# Reshaping a Nanobody Against NikM

The target is the transmembrane NikM subunit of a nickel transport complex from Edwardsiella; the sequence may be one domain of it.

Target sequence: MLAKTMHLLIPLGLLLILNAASAHEFLIKPEKSQLSAGESVRVEAISSHIFMVNEEMENLSDVTLALYQGGVSTPLPLHEQPQHNTLDAQVVLPQAGSALLVGHRLPQIWCETTEGMLPGDRATLEAQGKKVISVNRYEKFAKTLLNPTPGDTTYQQALGQKLELILLTNPADIKGNGKIKVQSLLDGQPLQSTINITYDGYSQEYKTYLANQQSDSQGIAEFTITQPGLWLLHAGITQSQPQADINKHDLRATLVFPIAE

Starting nanobody, numbered sequentially along the chain: QVQLVESGGGLVQPGRSLRLSCAASGYSISFAEMAWYRQAPGKQRELVASILTEARINYADSVKGRFTISRDNGKNTVYLQMNSLKPEDTAVYYCNVDFSEYWGQGTQVTVSS

Co-folded model of the target and the binder:
Amino acid sequence: MLAKTMHLLIPLGLLLILNAASAHEFLIKPEKSQLSAGESVRVEAISSHIFMVNEEMENLSDVTLALYQGGVSTPLPLHEQPQHNTLDAQVVLPQAGSALLVGHRLPQIWCETTEGMLPGDRATLEAQGKKVISVNRYEKFAKTLLNPTPGDTTYQQALGQKLELILLTNPADIKGNGKIKVQSLLDGQPLQSTINITYDGYSQEYKTYLANQQSDSQGIAEFTITQPGLWLLHAGITQSQPQADINKHDLRATLVFPIAE
Amino acid sequence: QVQLVESGGGLVQPGRSLRLSCAASGYSISFAEMAWYRQAPGKQRELVASILTEARINYADSVKGRFTISRDNGKNTVYLQMNSLKPEDTAVYYCNVDFSEYWGQGTQVTVSS
Repeated sequence: MLAKTMHLLIPLGLLLILNAASAHEFLIKPEKSQLSAGESVRVEAISSHIFMVNEEMENLSDVTLALYQGGVSTPLPLHEQPQHNTLDAQVVLPQAGSALLVGHRLPQIWCETTEGMLPGDRATLEAQGKKVISVNRYEKFAKTLLNPTPGDTTYQQALGQKLELILLTNPADIKGNGKIKVQSLLDGQPLQSTINITYDGYSQEYKTYLANQQSDSQGIAEFTITQPGLWLLHAGITQSQPQADINKHDLRATLVFPIAE
Repeated sequence: QVQLVESGGGLVQPGRSLRLSCAASGYSISFAEMAWYRQAPGKQRELVASILTEARINYADSVKGRFTISRDNGKNTVYLQMNSLKPEDTAVYYCNVDFSEYWGQGTQVTVSS
């Protein structure tokens, strides 16, 4: 009786784990997006269902944050805020103009096993007597545009994140509504993928985006912007890596940008 | 296009040191995981060391305590300091960015008495 139930539960358990693993998005949310030179702003490194309440605080050792402005990247210290299920930083804008916050949820190794998804590498889990089916690597990237400024080209900078979204339209050129182009890159090359878009406050529902588009052969998609506020773009891909140590590499990227009134 | 150029290999006696460099162009390494691999004749390519952050560095057991991976993001370059070299370290050494399909031509390291 338990053996028959175990066979039925293994496929369902894998489906539930995969859905749960894909549910949390990693993004960098600033308290405000328009800044003067020398001004400080609090930012959060968030693991949640898009712009919803933080469901889980990432381990401090699994997240990095940097500020990019004017060709210089500066690491930003993160601090645990367990009472708010988040990591945060204070960010000072060094110069006038636009900047990018660059977030990285560092790779985590999880294995598909006959008992479901478990954290750890093959060696650790096999030492515990687990039967490993697949060794999976999960990695998330985030960028947030601060202070969009007319004539400033920071919005379109490629910073070399493994999966990277790049705005091709300056948000400073959009007032309330308009069109925005985005490019998806994998290892610096155009990627055809599904790109999703939404804005802060759009939905309280799990995994609910406003719209999606397939990017073209140059990795480019276009979206209609319908209101001011904080917007989010998302892309994801899973690479098959037939190496002894890693079977799948799941990559996700978010890009947050503001639209002014 | 991403390009990776390894250098610093050579012929050395056991117990000596070498420092390998890998210069990247067409792709910033500042936010990338960089790695060194090696391939001895008749063997499969194996991971030697990888670096993502100063706190996220991995080494193969065979090189722990002897090899040190490092990076200089300003020069878009990753390094492998190889100390206490042994004949079994003889291989072509390759660097890799972000576990991508992009590889350099490699640099030969030969350790023989």

The structures and binding effects described here are all computed, not measured, and may be wrong.

## 1. S28T/E33D/T53I

What happens if two CDR1 residues and one CDR2 residue change together, each only modestly, as S28T/E33D/T53I? The set is predicted to be strongly damaging, so the parent stays. In the parent, Glu33 forms a salt bridge with the target's Arg137, Thr53 sits against the target's Leu106, and Ser28 lightly meets Leu159 and Gly160. With the edits, the model finds no binding pose it can trust. Asp33 keeps the charge on a shorter side chain, which may reach Arg137 less well, but three edits together leave the blame unassigned.

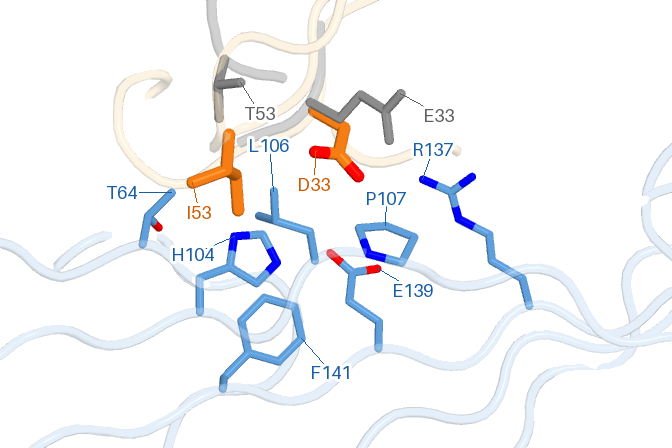
E33D/T53I near the target's His104, Leu106, Pro107 and Arg137, laid onto the earlier design's pose, with old side chains gray, new ones orange and target residues blue. These views use one predicted model apiece and draw its polar contacts as dashes; the text follows the consensus of the predictions, so the two can differ.

## 2. F31L

Phe31, in CDR1, lies against the target's Ala66, Val102 and Leu159. Would another hydrophobic side chain, in F31L, serve as well? This edit is predicted to be strongly damaging, and the parent is kept. The variant's pose is too uncertain to read contacts from. Leucine is still greasy but lacks the flat aromatic ring, so the ring itself probably matters here.

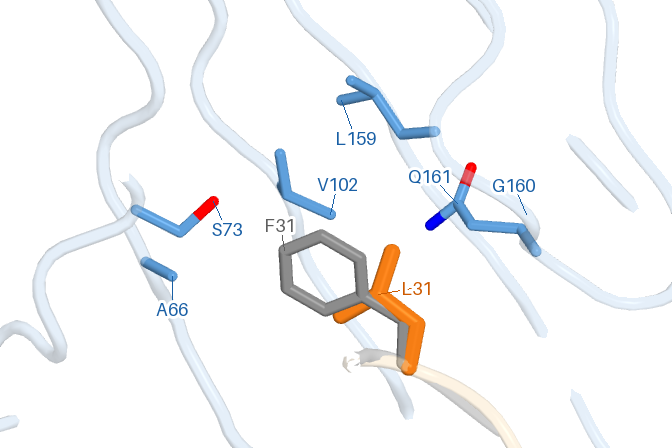
F31L beside the target's Ala66, Ser73, Val102 and Leu159, laid onto the earlier design's pose.

## 3. F99S

Phe99 is in CDR3. Does it matter if the ring is swapped for a small polar group, as in F99S? The prediction is strongly damaging, and the parent does not change. That is more than the old contacts would suggest, since Phe99 only grazes the target's Arg137 and Lys162, and the variant yields no dependable pose for comparison. Perhaps this site needs a bulk that serine cannot supply.

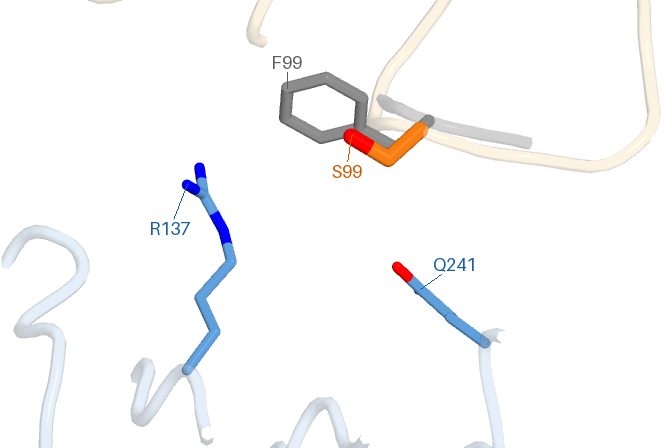
F99S near the target's Arg137 and Gln241, laid onto the earlier design's pose.

## 4. F31Y

Back to position 31 in CDR1: if the ring stays and only a hydroxyl is added, as in F31Y, does the design hold? It is predicted to be strongly damaging, and the parent remains. Phe31 rests on the target's Ala66, Val102 and Leu159, all hydrophobic, while Tyr31 gives no pose that can be relied on. A likely reason is that the added polar group is poorly suited to such greasy surroundings.

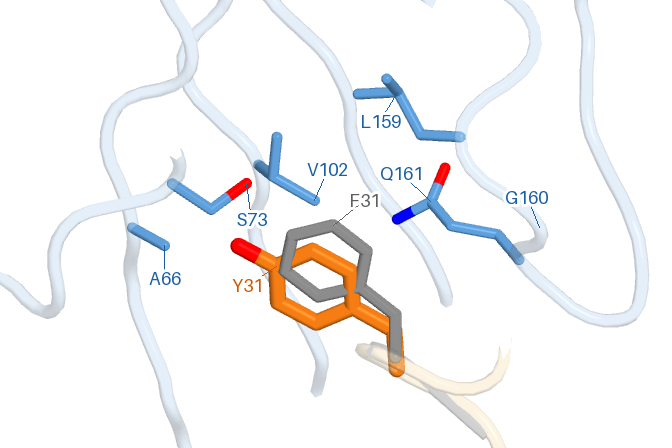
F31Y beside the target's Ala66, Ser73, Val102 and Leu159, laid onto the earlier design's pose.

## 5. E33W

Can a large aromatic residue in CDR1 stand in for an acid, as in E33W? The edit is predicted to be strongly damaging, so the parent carries on. Glu33 pairs with the target's Arg137 in a salt bridge; for Trp33 the model gives no trustworthy placement. Tryptophan has no negative charge to offer the arginine, which probably accounts for much of the loss.

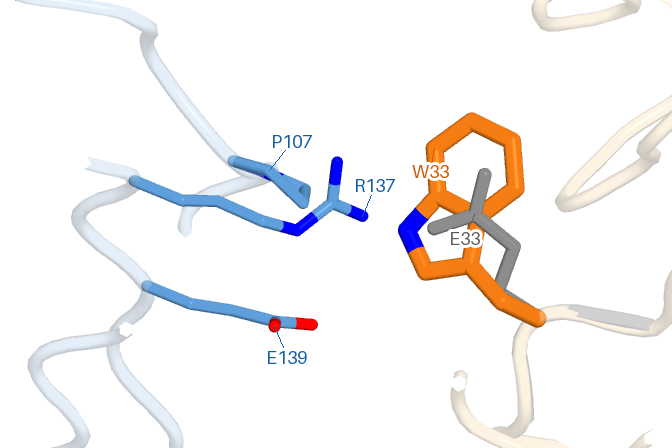
E33W near the target's Pro107, Arg137 and Glu139, laid onto the earlier design's pose.

## 6. Y27F/S28Y/D98N

Now two CDR1 edits join one in CDR3: what does Y27F/S28Y/D98N do? The trio is predicted to be advantageous and becomes the new parent. Phe27 loses the hydrogen bond that Tyr27 made to the backbone of the target's Gly160, along with most of its packing. Tyr28, however, gains a hydrogen bond to the target's Tyr68 and contact with Leu159. At position 98, the binder's backbone keeps its hydrogen bond to Lys162, while the Asn98 side chain adds one to the backbone of Gly160. Asp98 had also sat close to the target's Asp187, so removing that like charge may help, though the edits share the credit.

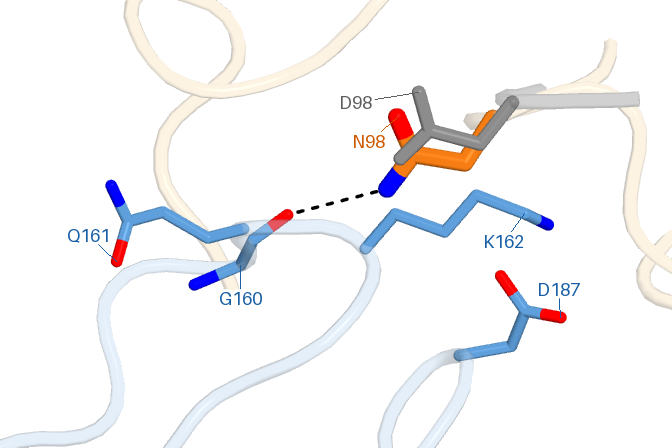
D98N with the target's Gly160, Gln161, Lys162 and Asp187.

## 7. F31Y/L52F/N98E

How does the new parent take F31Y/L52F/N98E, one edit in each CDR? This trial is predicted to be strongly damaging, and the parent stays. There, Phe31 packs on the target's Tyr68, Ser73, Val102 and Leu159; Leu52 packs on His104, Leu106 and Pro107; and Asn98 bonds with Gly160 and Lys162. None of these contacts can be followed into the variant, whose pose is unreliable. Glu98 brings an acid back to the neighborhood of the target's Asp187, a plausible cost, but the edits are not separated.

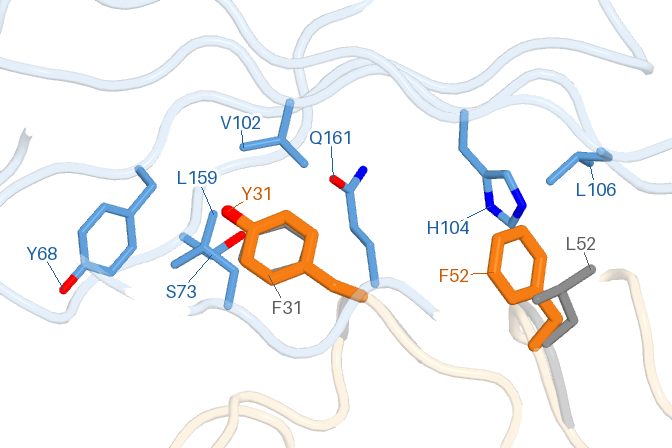
F31Y/L52F near the target's Ser73, Val102, His104, Leu106 and Leu159, laid onto the earlier design's pose.

## 8. F31Y/L52M/Y102F

Suppose the hydroxyl arrives at position 31 and leaves position 102 in CDR3, with a methionine in CDR2: F31Y/L52M/Y102F. The combination is predicted to be damaging, and the parent is retained. This time the pose is readable. Tyr31 hydrogen-bonds to the target's Ser73 and still touches Val102 and Leu159, and Met52 keeps all of Leu52's contacts. Phe102 now packs on Asp187 but has lost Tyr102's hydrogen bond to Gln189; Tyr28's bond to Tyr68 goes too. Lost polar pairing may outweigh what Tyr31 gains.

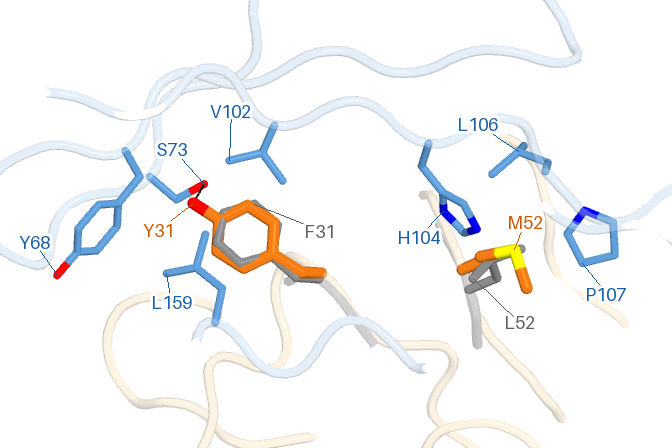
F31Y/L52M with the target's Ser73, Val102, His104, Leu106, Pro107 and Leu159.

## 9. S100Y

Ser100, in CDR3, is small and touches the target's Asp187. Would S100Y, with far more surface, do better? It is predicted to be damaging, and the parent holds its place. Tyr100 does reach more, meeting both Asp187 and Gln189. Yet its neighbors lose out: Tyr102 gives up its hydrogen bond to Gln189, and Phe99 its contact with Gln243. The new bulk probably disturbs the rest of the loop.

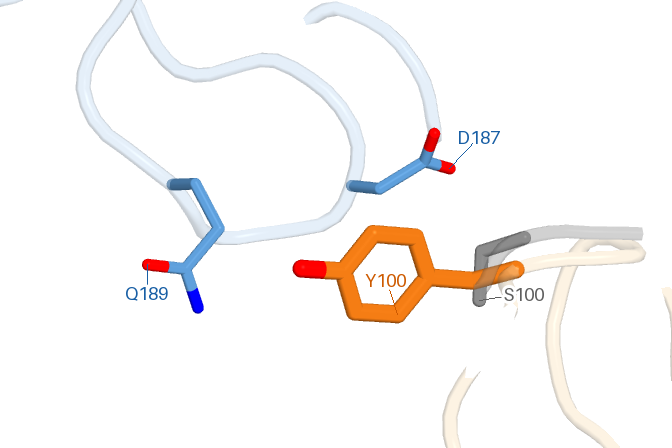
S100Y with the target's Asp187 and Gln189.

## 10. F31N/L52F/S100D

What if CDR1 receives a polar residue, CDR2 a bigger ring and CDR3 an acid, as F31N/L52F/S100D? The outcome is predicted to be strongly damaging, leaving the parent as it was. Phe31 and Leu52 had covered largely hydrophobic patches of the target, and Ser100 had rested on Asp187. The model cannot place the variant with confidence. Asp100 would set a negative charge near that target aspartate, one possible cause among three edits.

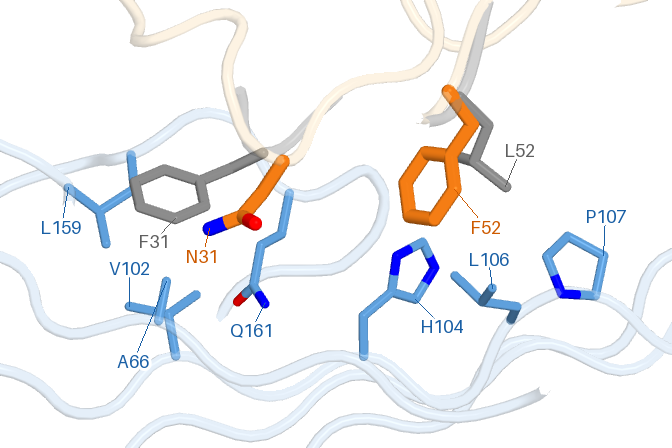
F31N/L52F near the target's Ala66, Val102, His104, Leu106 and Leu159, laid onto the earlier design's pose.

## 11. L52E/S100R/Y102P

And if CDR2 takes the acid while CDR3 takes a base and a proline, as L52E/S100R/Y102P? This too is predicted to be strongly damaging, and the parent survives. Leu52's packing on the target's His104, Leu106 and Pro107, Ser100's contact with Asp187 and Tyr102's hydrogen bond to Gln189 have no dependable counterparts in the variant. A charged Glu52 probably sits badly against Leu106 and Pro107, though its share of the harm is unknown.

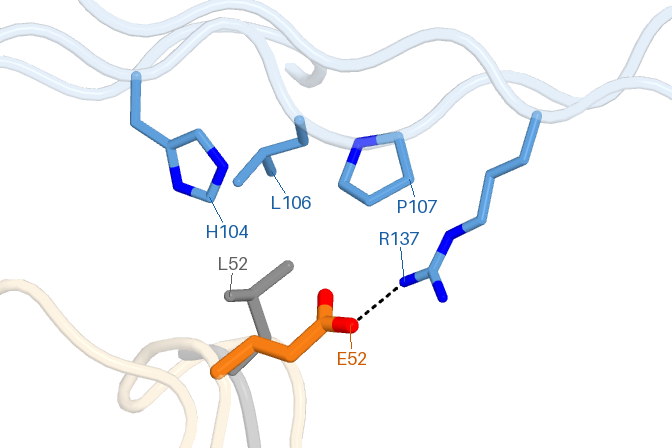
L52E near the target's His104, Leu106, Pro107 and Arg137.

## 12. F27L/N98Q/F99Y

Can CDR1 and CDR3 be retuned together with F27L/N98Q/F99Y? The set is predicted to be advantageous and becomes the parent. Leu27 packs on the target's Gly160 and Asp187, where Phe27 made only slight contact. Gln98 loses the side-chain bond to Gly160, but the backbone bond to Lys162 remains. Tyr99 changes most: it packs on Arg137, Gln241, Ala244, Ile246 and His249, and hydrogen-bonds to Asp245. Tyr28 loses its hydrogen bonds to Tyr68 and Leu159. A ring that also carries a hydroxyl seems to suit this mixed patch, although the gain belongs to the whole set.

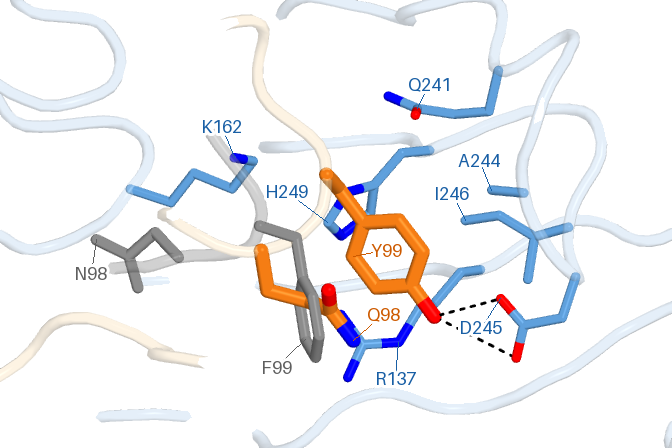
N98Q/F99Y with the target's Arg137, Lys162, Gln241, Asp245, Ile246 and His249.

## 13. S30G

Does removing a small side chain from CDR1 matter, as in S30G? The edit is predicted to be advantageous, and the design becomes the parent. The contacts do not say why: both Ser30 and Gly30 only brush the target's Leu159. Glycine allows a more flexible backbone, so the loop may settle more easily, but that is a guess.

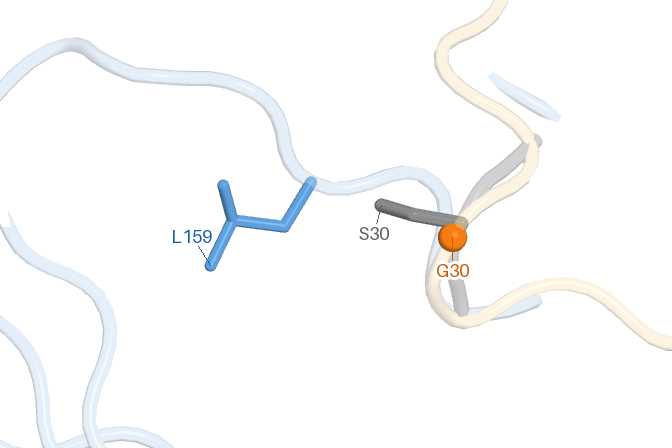
S30G beside the target's Leu159.

## 14. Y28D/L52A/Y102R

What becomes of the parent under Y28D/L52A/Y102R, which trims CDR1 and CDR2 and puts a positive charge in CDR3? It is predicted to be strongly damaging, and the parent stands. Arg102 hydrogen-bonds to the backbone of the target's Asp187 and still packs on Gln189, and Thr53 gains a hydrogen bond to His104. But Asp28 only skims Leu159, where Tyr28 had packed, and Ala52 keeps no lasting contact with the target. Alanine is probably too small to replace leucine, though the edits were made together.

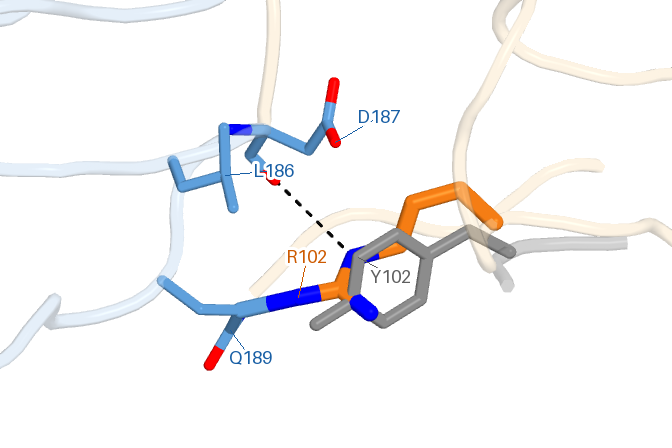
Y102R near the target's Leu186, Asp187 and Gln189.

## The best design

The best design is the one made by S30G. Relative to the start it carries Y27L/S28Y/S30G/D98Q/F99Y, and it is predicted to be strongly advantageous over it.

Final sequence: QVQLVESGGGLVQPGRSLRLSCAASGLYIGFAEMAWYRQAPGKQRELVASILTEARINYADSVKGRFTISRDNGKNTVYLQMNSLKPEDTAVYYCNVQYSEYWGQGTQVTVSS

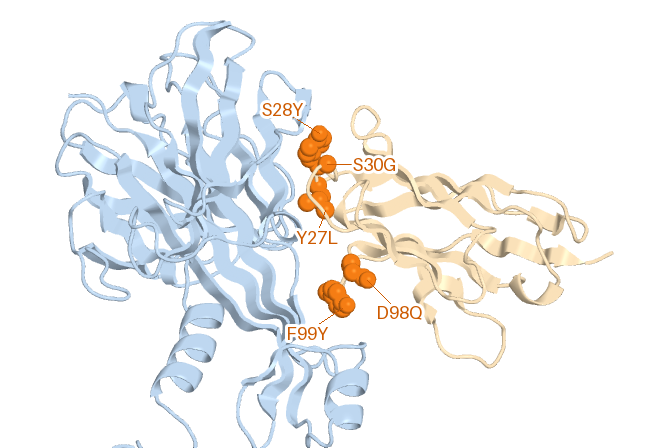
The whole final complex, with the target pale blue, the binder pale orange and the side chains that differ from the start shown as orange spheres.

## What this target wants from a binder

The predictions favor phenylalanine at position 31, against the target's Ala66, Ser73, Val102 and Leu159; leucine and tyrosine each fail there alone. They favor glutamate at 33, facing Arg137: tryptophan fails alone, and aspartate fails within a set. Leucine suits 52, over His104, Leu106 and Pro107. Every set that replaces it loses, though methionine keeps its contacts, so the case is suggestive.

In CDR3, position 99 wants a large aromatic. Serine fails alone, and tyrosine makes broad contact within a winning set. At 98, uncharged asparagine and glutamine appear in winning sets, whereas an acid risks repulsion from Asp187. Serine at 100 is better left small, and tyrosine at 102 is worth keeping, since each set that changes it loses. In CDR1, tyrosine at 28 and leucine at 27 come with gains but are never tested alone, while glycine at 30 helps for reasons the contacts do not show.

Above all, the predictions advise against adding acids near Asp187, placing charge or too little bulk over Leu106 and Pro107, and altering the ring at 31.